Target, a cation transporter from Fusobacterium (possibly a single domain of it): MFNKVKVVHSIPGRIRLLIPSLDKFPEQMKKHEHYITTIIKLKNGIKSVEFSYLTSKILIEYDKMKLKEQDIVDWLNKIWKIIVDNEDVYQGMSVDDVEKNVKRFFEMLKSELEGR

Starting nanobody: QVQLQESGGGLVQAGGSLRLSCAASGRALSRKNRGWYRQAPGKEREFVATILYGGDTNYADSVKGRFTISRDNAKNTVYLQMNSLKPEDTAVYYCAALPSGLFARDYSTESVAYWGQGTQVTVSS

Predicted starting complex, target first:
């Protein structure tokens, strides 16, 4: 059973979620955050995405006339599941090697989302 | 379909042994780190043991020396050998698959990617 992301706080148009182990994300990789925020924003109606690494939270602002809370949750779980299910692609790589391949991993994720 | 299936639970007398198995299906689980967690009635689910894809293991203090986690990567199966069982080991035992990539490094229940359905272990006095 896939372990879905958890909502921490939600009001119409603004939701905060727990992203497991985000506080352990390698410092070297944080400059590439824009790849994942671009992916999240592919969902029409998402306005902004902000990471809080130290608290393992993500804050999303969205158009409440286009999307409901469950739409955001389902979208993030879809993205998270694809990331988790395909991590074997970089299994055993150093962080340096993952960084050299970050664009390829981004394109793979985007392709999985479009093909699904 | 991605699935984890536990087996080997049951009723055993204190001092006895059980061996739990957890078979994983699907490519997504074949190279993940694995773990065992347990939940006693009225309590939060707690870490028991992990084994990394490379074989490194870690145990909760309460089970060190009594429980042994192992894996067979060819069968995509993880085992928990439980010896010298005590009544306080009574719980539902859950097999888990954990991220092994950039999000690894944490054994918290929040960091588990996939859960099994659980198998009951009951240790009678």
């Amino acid at each position: 059973m896939f372990n879905k992301v958890k909502v921490v706080h939600s009001i119409p148009g603004r939701i905060r979620l727990l992203i497991p182990s985000l506080d352990k994300f390698p410092e070297q990789m944080k400059k590439h955050e824009h790849y994942i925020t671009t992916i999240i924003k592919l969902k029409n109606g998402i306005k902004s995405v902000e990471f809080s690494y130290l608290t393992s939270k993500i804050l999303i602002e969205y158009d409440k006339m286009k999307l409901k809370e469950q739409d955001i949750v389902d979208w993030l779980n879809k993205i998270w599941k694809i990331i988790v299910d395909n991590e074997d692609v970089y299994q055993g790589m150093s962080v340096d090697d993952v960084e050299k391949n970050v664009k390829r991993f981004f394109e793979m994720l985007k392709s999985e989302l479009e093909g699904r | 379909q991605v699935q984890l299936q536990e087996s080997g639970g049951g009723l055993v007398q204190a001092g006895g042994s059980l061996r739990l198995s957890c078979a994983a299906s699907g490519r997504a689980l074949s190279r993940k780190n694995r773990g065992w967690y347990r939940q006693a009635p009225g309590k939060e689910r707690e870490f028991v043991a992990t084994i990394l894809y490379g074989g490194d293991t870690n145990y909760a203090d309460s089970v060190k020396g009594r429980f042994t986690i192992s894996r067979d990567n060819a069968k995509n199966t993880v085992y928990l050998q439980m010896n010298s069982l005590k009544p306080e080991d009574t719980a539902v035992y859950y097999c888990a698959a954990l991220p092994s990539g950039l999000f690894a490094r944490d054994y918290s229940t929040e960091s588990v990617a996939y859960w099994g359905q659980g198998t009951q272990v009951t240790v009678s006095s």

The site spans the target's N-terminus (M1 to N3), a loop from S21 to P26, and a largely helical stretch from W80 to Q91, where hydrophobic W80 and V84 sit beside acidic D85, E87 and D88. The binder's CDR1 forms salt bridges from R27 to target D88 and from K32 to target E87, while CDR3 covers most of the rest. Residues are numbered sequentially along each chain, not by an antibody scheme.

All structures and binding outcomes here are computed, and none has been checked by experiment. Each variant is compared with its parent, the best design up to that point.

P99M replaces a CDR3 proline that only grazes target E87. The verdict on P99M is improved predicted binding, and the variant becomes the parent. The methionine rests against target V84 and E87. Nearby, binder F103 and A104 pick up target K24, while some contacts with target N3 and Q91 drop away. A longer nonpolar side chain probably covers helix surface that proline cannot reach.

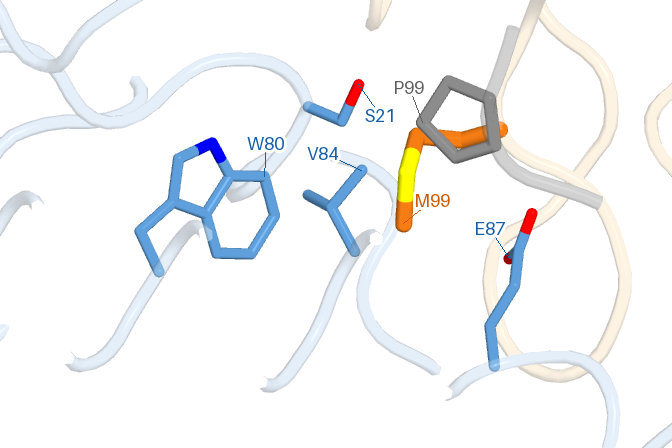
P99M with target S21, W80, V84 and E87, showing the old side chain in gray, the new one in orange and the target's residues in blue. In every panel, a dashed line is a polar contact in that particular model; only those that persist from model to model count as bonds in the text.

R105G removes a CDR3 arginine that has no lasting contact with the target. Introduced into the parent, it produces a gain in modelled binding and is carried forward. The glycine merely brushes target K24, though binder F103 now meets target L22 and binder R31 gains a backbone hydrogen bond to target Q91. The contacts do not clearly explain the gain, but glycine may let the loop settle more comfortably.

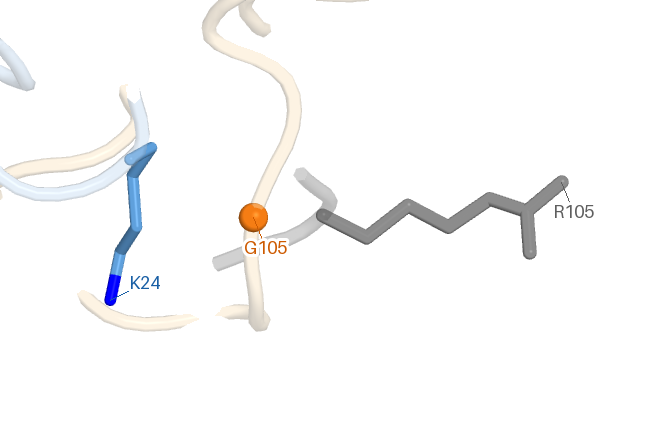
R105G beside target K24.

L102W enlarges a CDR3 leucine that lies against target P26, Y90 and V98. Predicted binding is essentially unaffected, so the parent stays. The tryptophan keeps P26 and Y90, trades V98 for target M29, M93, V95 and F105, and hydrogen bonds to the M93 backbone. This patch seems to have room for a large ring, yet touching more residues brings no evident benefit.

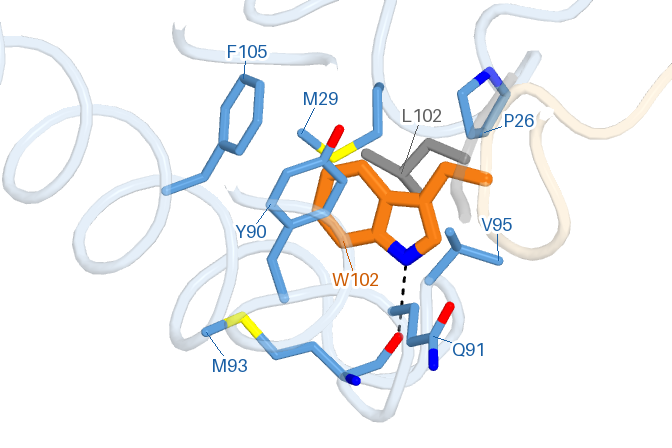
L102W among target P26, M29, Y90, M93, V95 and F105.

Y114L changes a CDR3 tyrosine that contacts target F2 and V84 and hydrogen bonds to K81 and D85. With the parent as the baseline, it sharply lowers predicted affinity and is dropped. The variant cannot be placed reliably on the target. Leucine is hydrophobic but has neither the ring nor the hydroxyl, which probably work together to link the target's N-terminus to its helix.

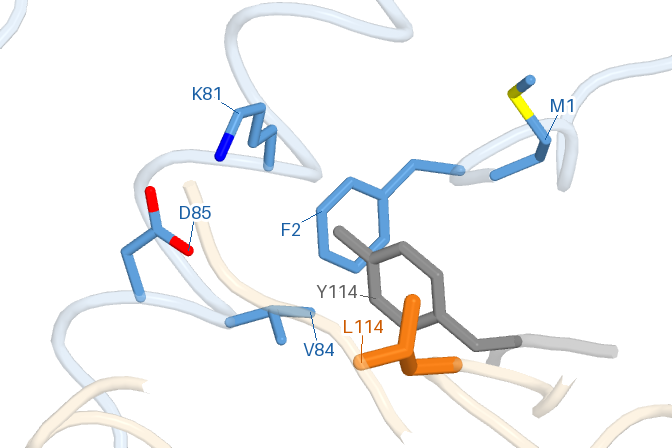
Y114L with target M1, F2, K81, V84 and D85.

M99R puts arginine in place of the methionine, which in the current parent lies on target W80 and V84. The verdict is greatly reduced binding in the prediction, and methionine is retained. No trustworthy bound arrangement emerges. A likely cause is the cost of burying a charge against a hydrophobic patch, even with target E87 nearby.

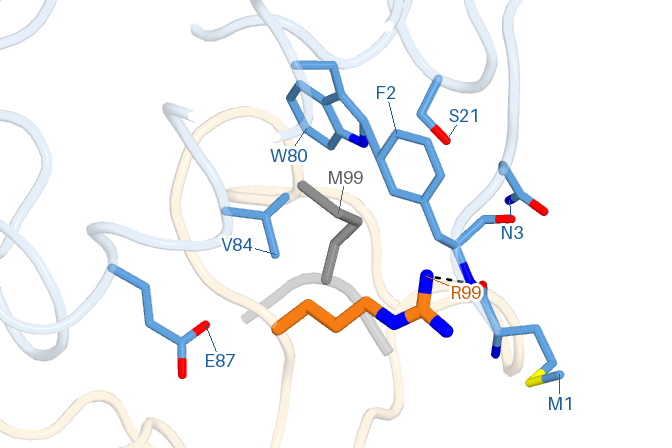
M99R near target N3, S21, W80, V84 and E87.

L102I moves the branch point of the binder leucine that touches target P26, Y90 and V98. Introduced into the parent, it produces no net change in computed binding, and leucine stays. Isoleucine preserves those contacts and adds target F25. Together with the tryptophan result, this suggests that the position accepts hydrophobic side chains of quite different shapes.

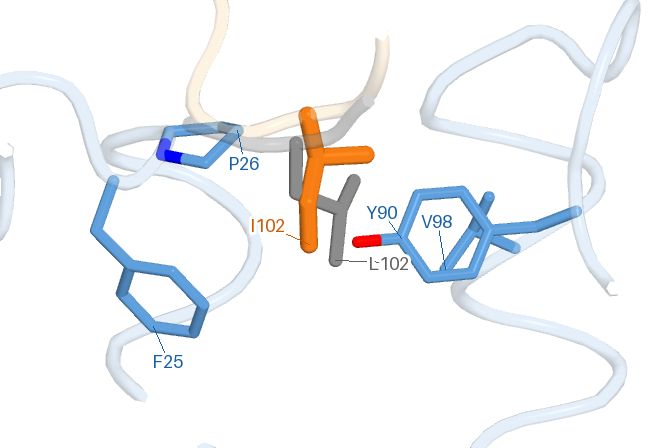
L102I with target F25, P26, Y90 and V98.

Here V112G is examined, removing the side chain of a CDR3 valine whose only contact is a backbone hydrogen bond to target N3. Predicted binding is about the same, and the parent is kept. Glycine makes the same bond, although binder Y114 slips off target V84. The valine side chain apparently contributes little, as fits a contact made through the main chain.

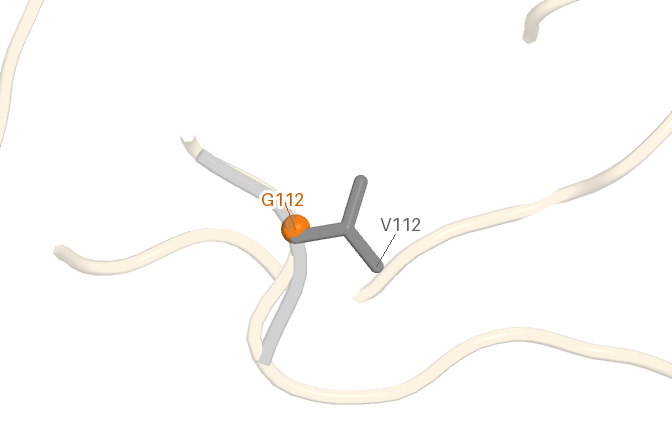
V112G, with no target residue close enough to be drawn.

Y114D places an acid where the binder's tyrosine meets target F2, K81, V84 and D85. Relative to the parent, it lowers expected affinity by a wide margin and is not kept. The modelled complex is too uncertain to read contacts from. Aspartate might in principle pair with K81, but it gives up the aromatic surface and probably brings a negative charge close to D85.

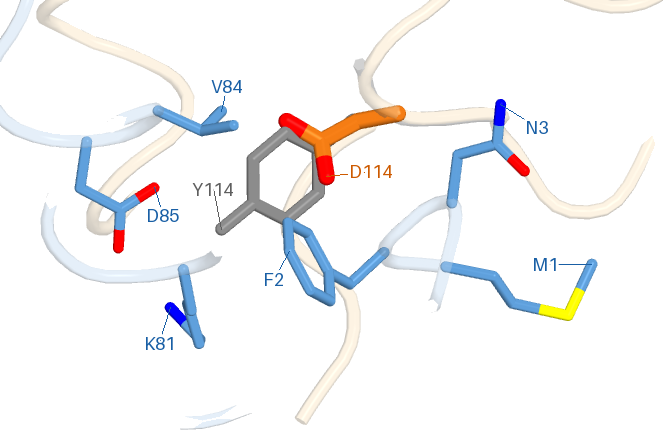
Y114D laid onto the parent's pose, with target F2, K81, V84 and D85.

V112E adds a negative charge at the binder position whose backbone bonds to target N3. The verdict on V112E is much weaker predicted binding, so valine remains. No dependable binding mode is found. Since the side chain can be removed with little effect, the trouble probably lies in what glutamate adds: length and charge close to the target surface.

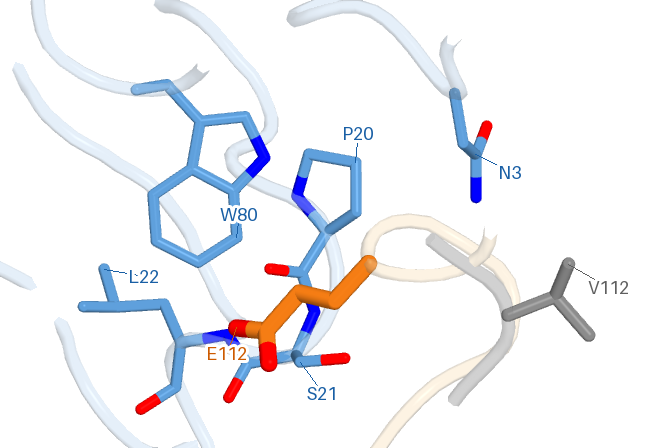
V112E laid onto the parent's pose, with target N3, P20, S21, L22 and W80.

V112K gives the same valine, with its backbone link to target N3, a positively charged replacement. Introduced into the parent, it produces a large loss in modelled binding and is set aside. Again the binder has no convincing placement. With both charges faring badly, poor accommodation of a long, charged side chain is a likelier explanation than repulsion from one particular target residue.

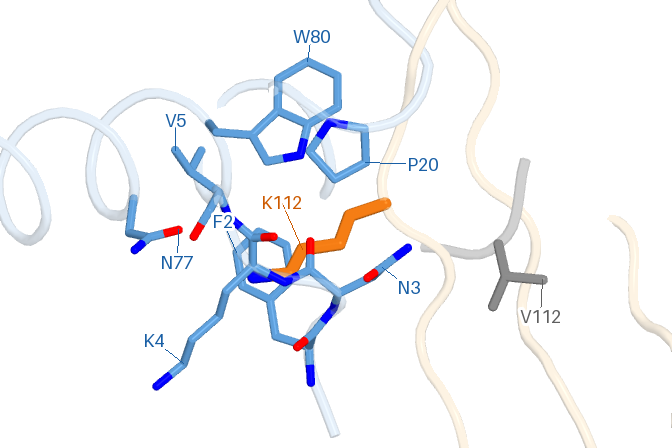
V112K laid onto the parent's pose, with target N3, K4, V5, P20 and W80.

Here M99Y is examined, setting an aromatic ring where the binder's methionine covers target W80 and V84. Computed binding is little affected, and the parent stands. Tyrosine holds both contacts and extends to target P20 and S21. Binder F103 gains a backbone hydrogen bond to S21, while binder Y114 loses V84. The patch appears to accept either a flexible or an aromatic side chain, provided it is sizeable and uncharged.

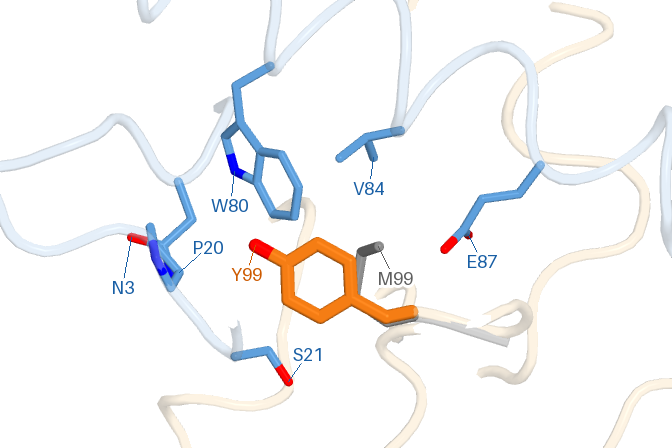
M99Y with target P20, S21, W80, V84 and E87.

G101S adds a small side chain to a CDR3 glycine whose backbone hydrogen bonds to target E87. With the parent as the baseline, it lowers predicted affinity steeply, so glycine stays. The serine makes no consistent contact, and binder F103 comes away from target L22 and W80, although binder S100 now leans on E87. The loop may depend on a backbone shape or a tight fit that only glycine allows.

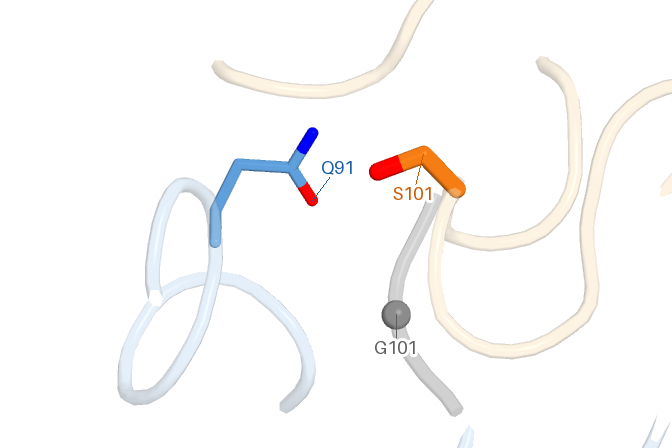
G101S near target Q91, with the parent laid onto the variant's pose.

A28N makes a polar residue of the CDR1 alanine that sits against target D85. The verdict is essentially unchanged predicted binding, and alanine is kept. Asparagine maintains the contact and adds a hydrogen bond to D85. That bond may do little more than replace those both groups would otherwise make with water.

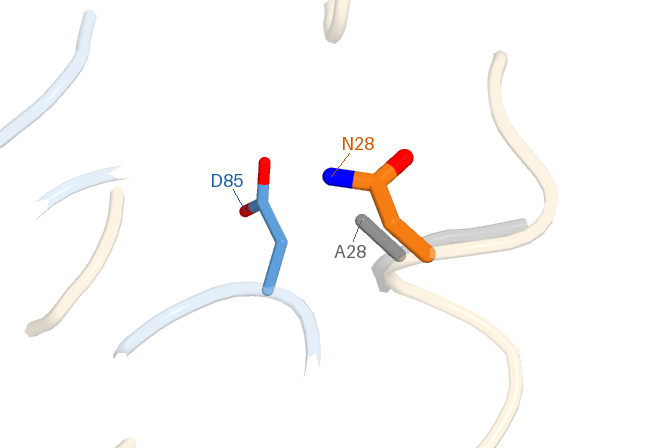
A28N beside target D85.

A28I puts a branched hydrophobic residue at the same contact with target D85. Introduced into the parent, it produces a loss in expected binding and is not carried forward. Isoleucine still touches D85, but other contacts shift. The binder gains some with target E87 and D88, while its L102 leaves target P26 and its Y114 leaves target V84. Nonpolar bulk probably suits this acidic neighbour less well than a small or polar side chain does.

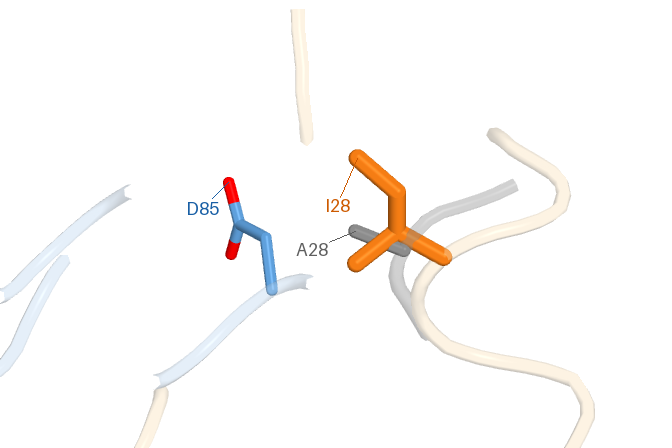
A28I beside target D85.

Here F103Q is examined, replacing a CDR3 phenylalanine nestled among target S21, L22, F25 and W80. Predicted binding stays about level, and the parent is unchanged. Glutamine only skims target K24, and binder G101 loses its bond to target E87. Binder M99 shifts from target V84 to S21 and E87, which may compensate, but the contacts do not explain so mild a result. It does suggest that the cost of G101S involves more than the lost hydrogen bond.

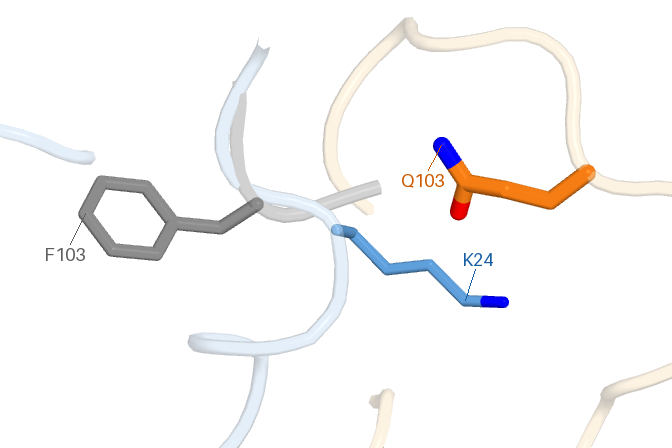
F103Q near target K24, with the parent laid onto the variant's pose.

A113V enlarges a CDR3 alanine that meets the target only through a backbone-to-backbone hydrogen bond with N3. With the parent as the baseline, it raises predicted affinity and is kept. Valine preserves the bond and reaches target W80 and V84, the patch that binder M99 also covers. Elsewhere, binder L102 exchanges target V98 for M29. The added methyl groups probably fill space over the hydrophobic patch without disturbing the backbone pairing.

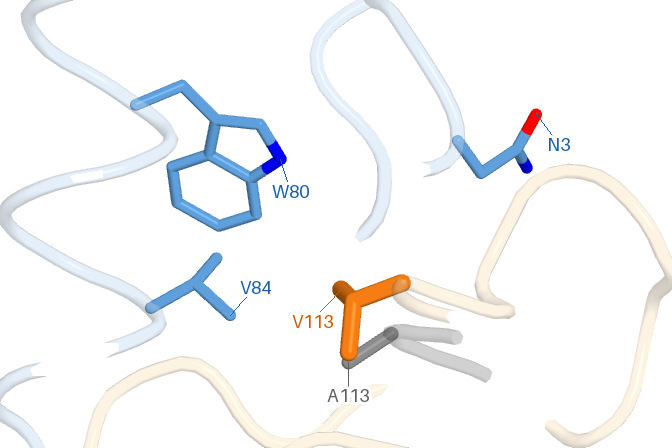
A113V with target N3, W80 and V84.

The best design overall is P99M/R105G/A113V. It is predicted to bind far better than the starting nanobody, and its interface is modelled with confidence.

Final sequence: QVQLQESGGGLVQAGGSLRLSCAASGRALSRKNRGWYRQAPGKEREFVATILYGGDTNYADSVKGRFTISRDNAKNTVYLQMNSLKPEDTAVYYCAALMSGLFAGDYSTESVVYWGQGTQVTVSS

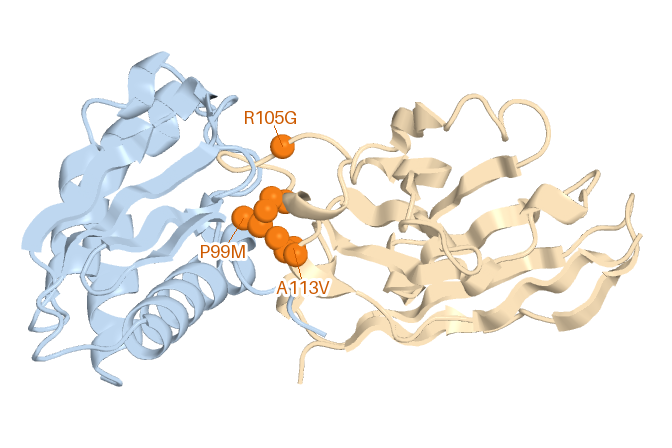
The whole final complex, with the target in pale blue, the binder in pale orange and the P99M/R105G/A113V positions as orange spheres.

The predictions favor a binder that covers target W80 and V84 with uncharged, largely hydrophobic side chains: methionine or tyrosine at binder position 99, and valine at 113. They also favor tyrosine at 114, which joins packing on the target's N-terminus to hydrogen bonds with target K81 and D85. Glycine is preferred to serine at binder position 101 and to arginine at 105, probably for the sake of loop shape. Backbone bonds from binder residues 112, 113 and 115 hold the target's N-terminus, and binder R27 and K32 pair with the acidic helix, though no variant tests those salt bridges.

Other binder positions are more forgiving in the models: 102 takes leucine, isoleucine or tryptophan, 103 phenylalanine or glutamine, 112 valine or glycine, and 28 alanine or asparagine. The predictions argue against arginine at 99, a long side chain of either charge at 112, leucine or aspartate at 114, even a small side chain at 101, and branched nonpolar bulk at 28.